A nanobody against a TonB family protein from Spongiibacter pelagi

The surface that the nanobody covered on this TonB family protein from Spongiibacter pelagi consisted of an exposed strand, neighbouring loops bearing both acidic and nonpolar side chains, and a tryptophan from a helix. All structures and binding outcomes described here were computed, and none was measured by experiment.

Target sequence: MAESKCPHDQGIYCPDIEAPRVTELKEGTVQIKYTVLPSGSVSDIEVLESTGDPRWVQAVTGTVHLWKYKKSQKEYKQEFKFSAVLGP

Starting nanobody, numbered sequentially along the chain: QVQLQQSGGGLVQAGGSLRLSCAASGRTSSGSITGWFRQAPGKEREFVGGIRSSSGSTTYADSVRGRFTISRDDAKATVYLQMNSLKPEDTAVYYCATLIFSIDTDTSGGSIIWGQGTQVTVSS

The two are predicted to dock like this:
């Protein structure tokens, strides 16, 4: 399984978000909030905002639930914004 | 910063072959897709084919299936479009594009990066 660096420095395993089907690359953004449990698992993913191609919502949320963070004594919340936009 | 550098292209007679290259400078995402698109004068840009970085699986538009082949060289971070049995209808500017997934604390996510384009002209 391919992976990127995680958002924020407490992440330890964050597989890459997979692009939707290849028939056309489309722009889009997805902003989420989620809970990192003491176990390091992600729970309670909430979509705060989405623009552009709506297929990015499932692509982002379907992968983020697999992310892992360092174990901790208390759960905490994180926000993350994914953007698939035209580069420089 | 990631950039896509295209090379190849040019003028070729019908029935001939060309190979286009799309080289990425910088970090790319293994979960991304690299696609080839083309745009002929006065027409909308159309999908030609693509390759998924994670699996190497390819997809082609019907108009090029069986004639064009996409491959990659991971060591060179380069995707190729081999175009065989070229027809005048294949004349267009060809673009590669890829999703670059990048994470940091203040900005994050992927960008769709387009190459600069290369002219392919097929004469009869």
């Amino acid at each position: 399984m391919a992976e990127s660096k995680c958002p924020h420095d407490q992440g330890i395993y964050c597989p890459d978000i997979e692009a939707p089907r290849v028939t056309e690359l489309k722009e889009g953004t997805v902003q989420i909030k989620y809970t990192v449990l003491p176990s390091g698992s992600v729970s309670d993913i909430e979509v705060l905002e989405s623009t552009g191609d709506p297929r990015w919502v499932q692509a982002v949320t379907g992968t983020v639930h697999l992310w892992k963070y360092k174990k901790s004594q208390k759960e905490y919340k994180q926000e993350f914004k994914f953007s698939a936009v035209l580069g420089p | 910063q990631v950039q896509l550098q295209q090379s190849g292209g040019g003028l070729v007679q019908a029935g001939g072959s060309l190979r286009l290259s799309c080289a990425a400078s910088g970090r790319t995402s293994s979960g991304s897709i690299t696609g080839w698109f083309r745009q002929a004068p006065g027409k909308e840009r159309e999908f030609v084919g693509g390759i998924r970085s994670s699996s190497g699986s390819t997809t082609y538009a019907d108009s090029v299936r069986g004639r064009f082949t996409i491959s990659r060289d991971d060591a060179k971070a380069t995707v190729y479009l081999q175009m065989n049995s070229l027809k005048p209808e294949d004349t267009a500017v060809y673009y590669c594009a890829t999703l670059i997934f990048s994470i940091d604390t203040d900005t994050s996510g992927g960008s769709i990066i387009w190459g600069q384009g290369t002219q392919v002209t097929v004469s009869s």

In the starting model, Gly110 and Ile112 of the binder's CDR3 loop paired with the target strand through backbone hydrogen bonds. Binder Ser30 and Gly31 bonded to target Asp16, and binder Arg52 and Ser54 to target Glu18.

The first variant carried G31H and R52S, and predicted affinity decreased relative to the starting design, which remained the running best. Binder Arg52 had formed a salt bridge with target Glu18, a charge pairing that serine cannot supply. The variant could not be placed reliably, so its contacts were unknown.

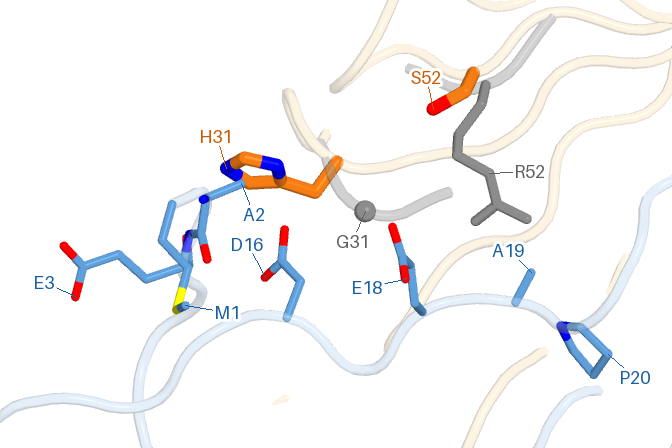
G31H and R52S laid onto the earlier pose, with old side chains gray, new ones orange, and target residues including Asp16, Glu18 and Ala19 blue. The close-ups each come from a single predicted structure, whose polar contacts are dashed; the text counts only contacts that most of the models share.

When G110A with S111I was compared with the running best, the predicted advantage went to the variant, and both mutations were kept. Binder Ala110 preserved the backbone bonds to target Ser83 and Val85 and added packing against Phe82 and Ala84. Binder Ile111 only grazed the target, so the new methyl group at 110 seemed the likelier cause, though it was not tested alone.

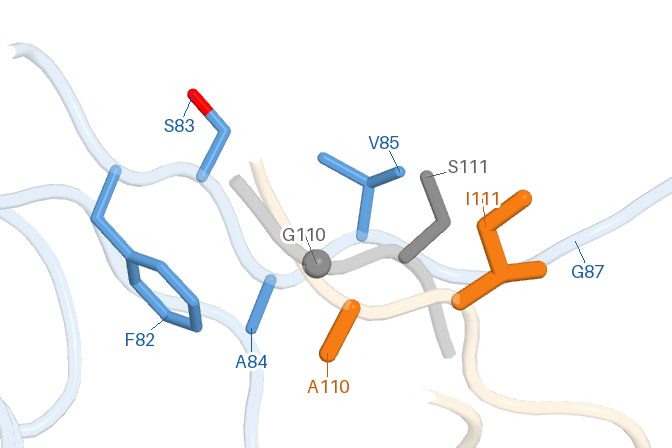
G110A and S111I beside target Phe82, Ala84 and Val85.

G31L and I112S, when placed in the running best, shifted predicted binding very unfavorably. Binder Ile112 had rested against target Leu25, Lys26, Glu27, Val85 and Leu86, a patch that a small polar serine would probably cover poorly. No dependable pose emerged, and the loss of binder Gly31 may also have mattered.

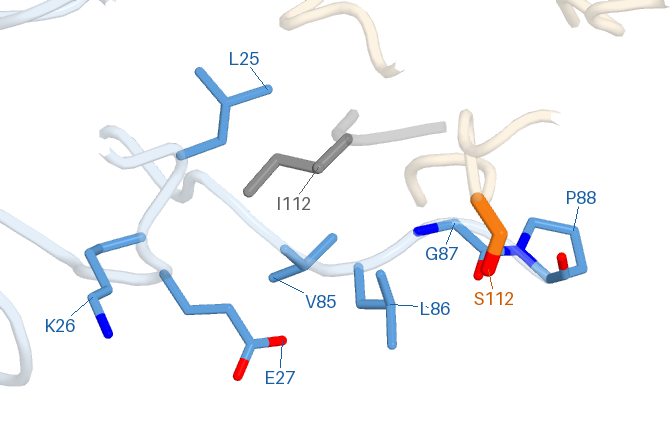
I112S laid onto the earlier pose, near target Leu25, Val85 and Leu86.

Relative to the running best, S108F and A110Y greatly strengthened the modelled association, and both were carried forward. Binder Phe108 kept the contact with target Phe80 and reached Pro7 and Trp67. Binder Tyr110 retained the alanine's contacts, added target Ile17 and Trp56, and hydrogen-bonded to the Ile17 backbone. Both rings apparently bridged from the strand to nearby nonpolar surface, outweighing contacts lost elsewhere.

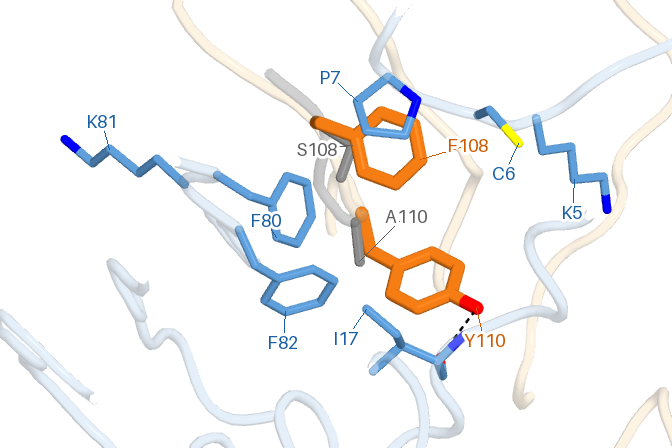
S108F and A110Y with target Pro7, Ile17, Phe80 and Phe82.

If S30D and Y110H were made, the prediction indicated, binding would probably be severely compromised. The variant had no trustworthy pose. Histidine is shorter and more polar than tyrosine and may have suited the pocket at target Ile17 and Trp56 poorly, while binder Asp30 may have brought negative charge too near the target's acidic loop.

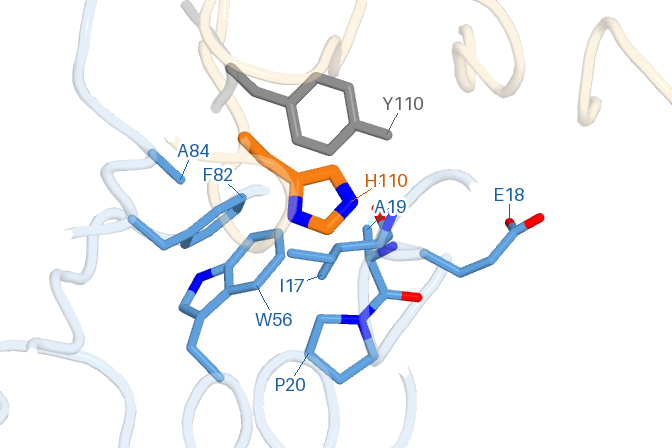
Y110H laid onto the earlier pose, among target Ile17, Trp56 and Phe82.

With F108G and Y110G on the binder, computed affinity fell far below that of the running best. The glycines still bonded to the backbone of the target strand, but all the packing of the two rings vanished, along with the hydrogen bond to target Ile17. Strand pairing apparently could not substitute for side chains that covered the adjacent surface.

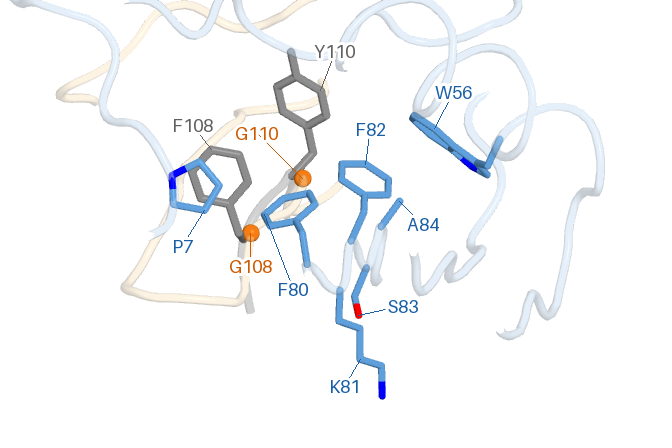
F108G and Y110G with target Pro7, Trp56, Phe80 and Phe82.

R52N with F108S, set against the running best, left a large predicted advantage with the running best. Binder Asn52 lost the salt bridge to target Glu18 and the bond to the Ala19 backbone. Binder Ser108 still touched target Phe80 but no longer reached Pro7 or Trp67. The polar and nonpolar losses came together, so their costs could not be separated.

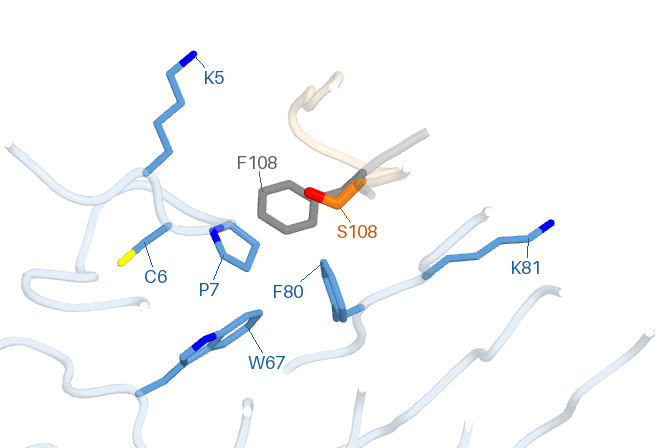
F108S near target Pro7, Trp67 and Phe80.

Placing F108S and I112T in the running best shifted modelled binding sharply for the worse. Besides losing the ring at 108, the binder moved on the target, and its Thr112 packed only against target Leu86. Threonine is branched like isoleucine but smaller and polar, and its added hydrogen bond to the target Val85 backbone did not appear to repay the lost packing.

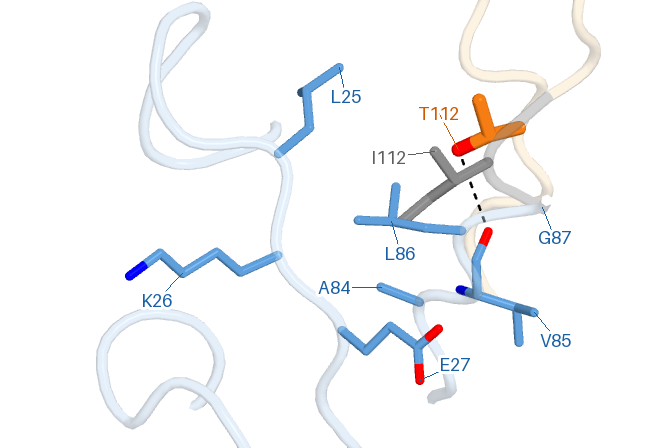
I112T beside target Leu25, Val85 and Leu86.

Relative to the running best, S32A and Y110V greatly weakened the predicted association. Binder Val110 still met target Phe82 and Ala84 but fell short of Ile17 and Trp56, suggesting that the pocket called for length as well as nonpolar character. Binder Ala32 also gave up the serine's hydrogen bond to target Glu18.

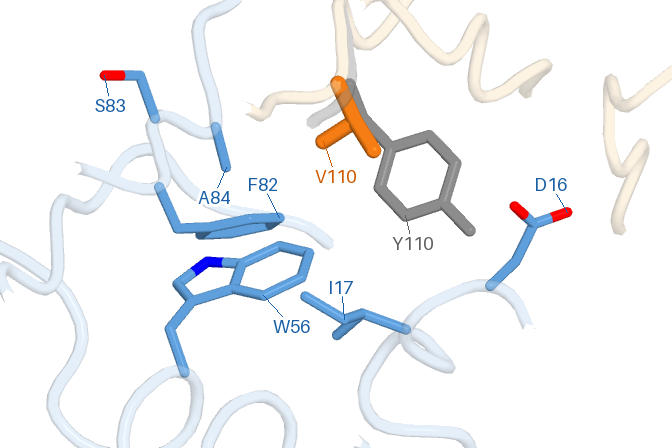
Y110V with target Ile17, Trp56, Phe82 and Ala84.

Were F101V and I103Y made, binding was expected to improve, and this variant became the running best. Binder Ile103 had only brushed target Cys6 and Pro7, whereas Tyr103 lay against Ser4, Lys5 and Asp16 and hydrogen-bonded to Asp16. Binder Val101 gave up the phenylalanine's contact with target Lys5, while binder Ser29 and Gly31 gained bonds to target Asp16 and Ala19, respectively. A ring tipped with a hydroxyl plausibly suited this polar patch, and the smaller valine may have made room for it.

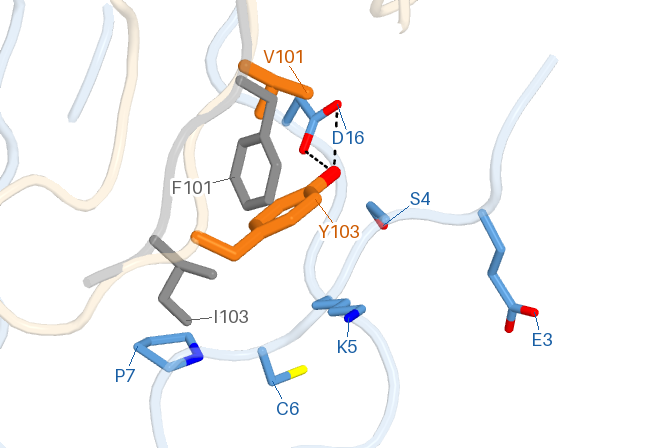
F101V and I103Y near target Ser4, Lys5 and Asp16.

The variant bearing Y110G and I112T had much lower predicted affinity than the running best. It removed the binder ring that had reached target Ile17 and Trp56 and put a smaller, polar residue where isoleucine had met target Leu25. Lost packing was a reasonable explanation, but the complex was too uncertain to show it.

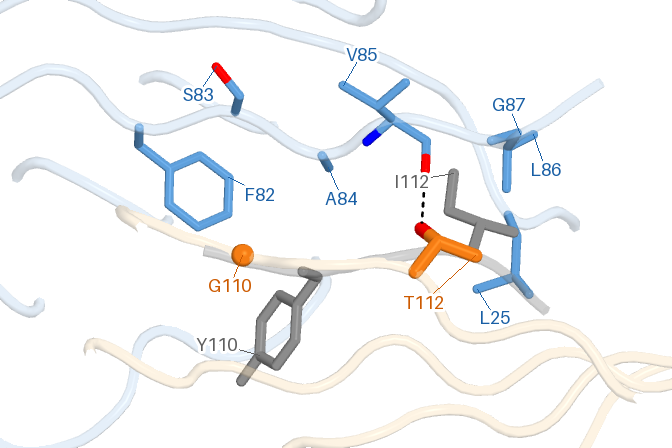
Y110G and I112T with target Leu25, Phe82, Ala84 and Val85.

Between F108S with I112L and the running best, computed binding strongly favored the running best. Binder Ser108 lost contact with target Cys6 and Pro7, as well as the backbone bond to Ser83. Binder Leu112 kept its backbone bonds but no longer packed against target Lys26, Glu27 or Val85. Since leucine matches isoleucine in size, shape may have mattered, although the missing ring could have accounted for the decline.

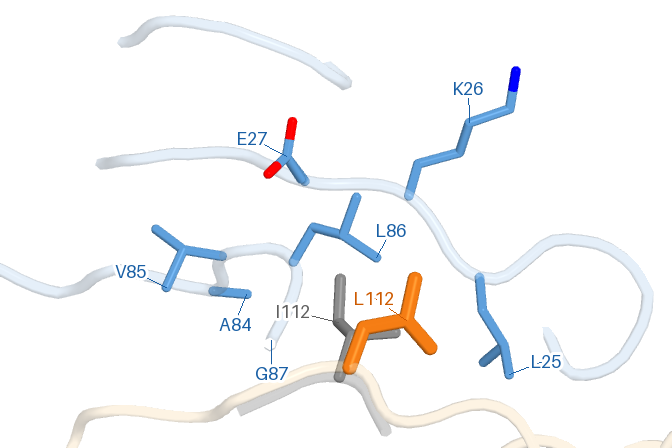
I112L beside target Leu25, Lys26, Glu27 and Val85.

S54A and L99S, introduced into the running best, caused a large unfavorable shift in predicted binding. Binder Ala54 lacked the hydroxyl that had bonded to target Glu18, and binder Ser99 scarcely reached target Leu25, where leucine had packed. Contacts with target Ala19 and Val22 were lost too, suggesting a wider loosening along that loop.

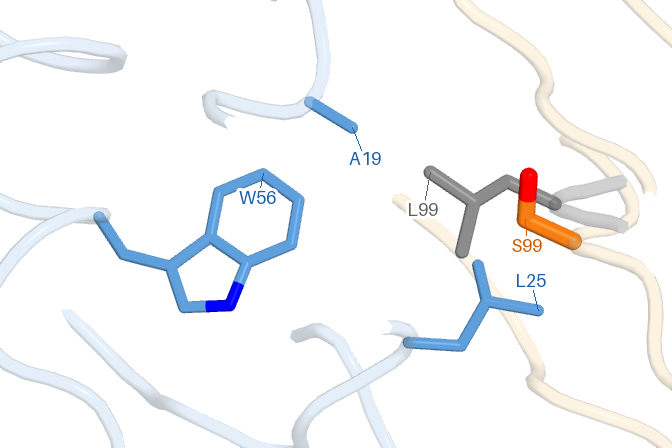
L99S with target Ala19, Leu25 and Trp56.

Compared with the running best, G31R and Y110I weakened the modelled association. Binder Arg31 formed a salt bridge with target Asp16, but the glycine's backbone bond to target Ala19 disappeared, as did binder Ser29's hold on Asp16. Binder Ile110 kept target Trp56, Phe82 and Ala84 while losing Ile17. The new charge pair apparently did not offset these losses.

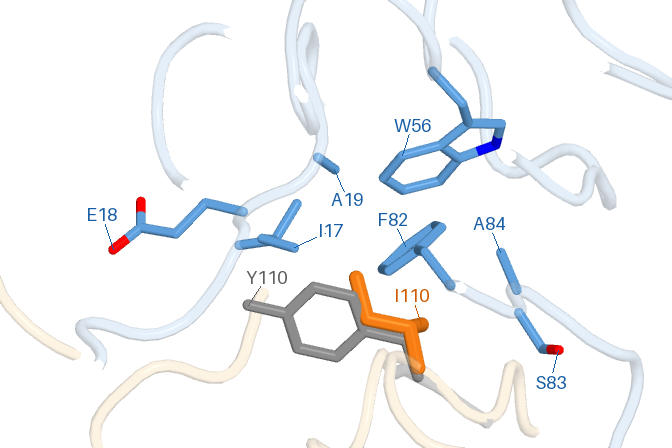
Y110I among target Ile17, Trp56, Phe82 and Ala84.

If R27M and G109R were made, binding was predicted to be badly compromised. Binder Met27 lost the arginine's contact with target Ala2, and binder Ser29 and Gly31 lost their hydrogen bonds, yet binder Arg109 gained packing against target Val85. These mixed changes did not readily explain so large a decline.

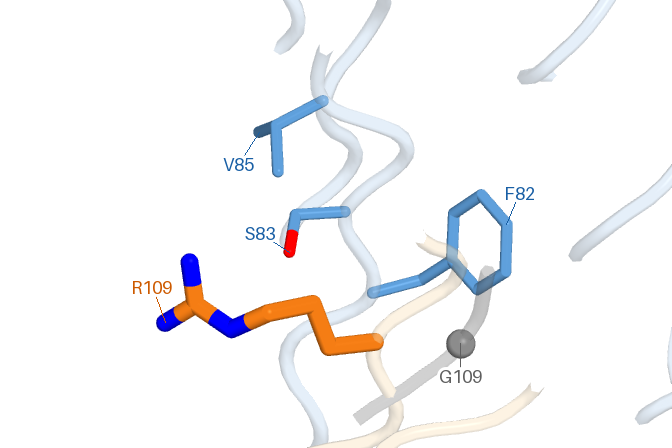
G109R beside target Phe82, Ser83 and Val85.

With T98M and I112V on the binder, predicted affinity decreased relative to the running best. Binder residue 98 hardly touched target Leu25 in either form. Binder Val112 kept its backbone bonds and its packing against target Leu25 and Val85 but lost Lys26, Glu27 and Leu86, as might follow from a side chain one carbon shorter. The bonds from binder Ser29 and Gly31 were again absent.

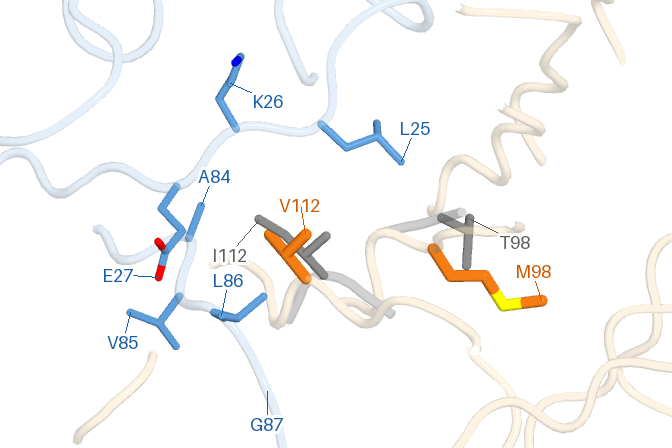
T98M and I112V with target Leu25, Lys26, Glu27 and Leu86.

The best design overall was the one reached with F101V and I103Y, which also differed from the start by S108F, G110Y and S111I. It was predicted to bind far better than the starting nanobody, and its interface was modelled with confidence.

Final sequence: QVQLQQSGGGLVQAGGSLRLSCAASGRTSSGSITGWFRQAPGKEREFVGGIRSSSGSTTYADSVRGRFTISRDDAKATVYLQMNSLKPEDTAVYYCATLIVSYDTDTFGYIIIWGQGTQVTVSS

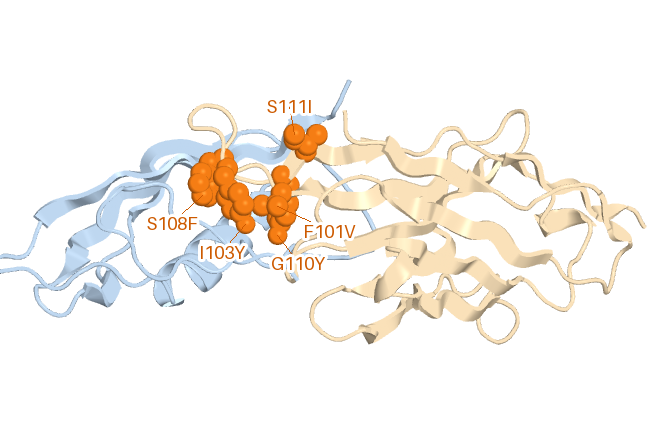
The whole final complex, with the target pale blue, the binder pale orange, and side chains that differ from the start as orange spheres.

The predictions favored a CDR3 that paired with the target strand and covered the surface beside it with large side chains. On the binder, that meant phenylalanine at 108 against target Pro7 and Phe80, tyrosine at 110 reaching target Trp56 and the Ile17 backbone, and isoleucine at 112 between target Leu25 and Leu86. Binder Tyr103, introduced together with Val101, was favored at the polar patch around target Asp16.

Around this core, the predictions favored keeping binder Arg52 and Ser54 as partners for target Glu18, binder Leu99 against target Leu25, and glycine at binder positions 31 and 109. Because mutations came in pairs, each single preference remained an inference. The most consistent thing to avoid was replacing the binder's Phe108, Tyr110 or Ile112 with something smaller or more polar, even where the backbone pairing survived.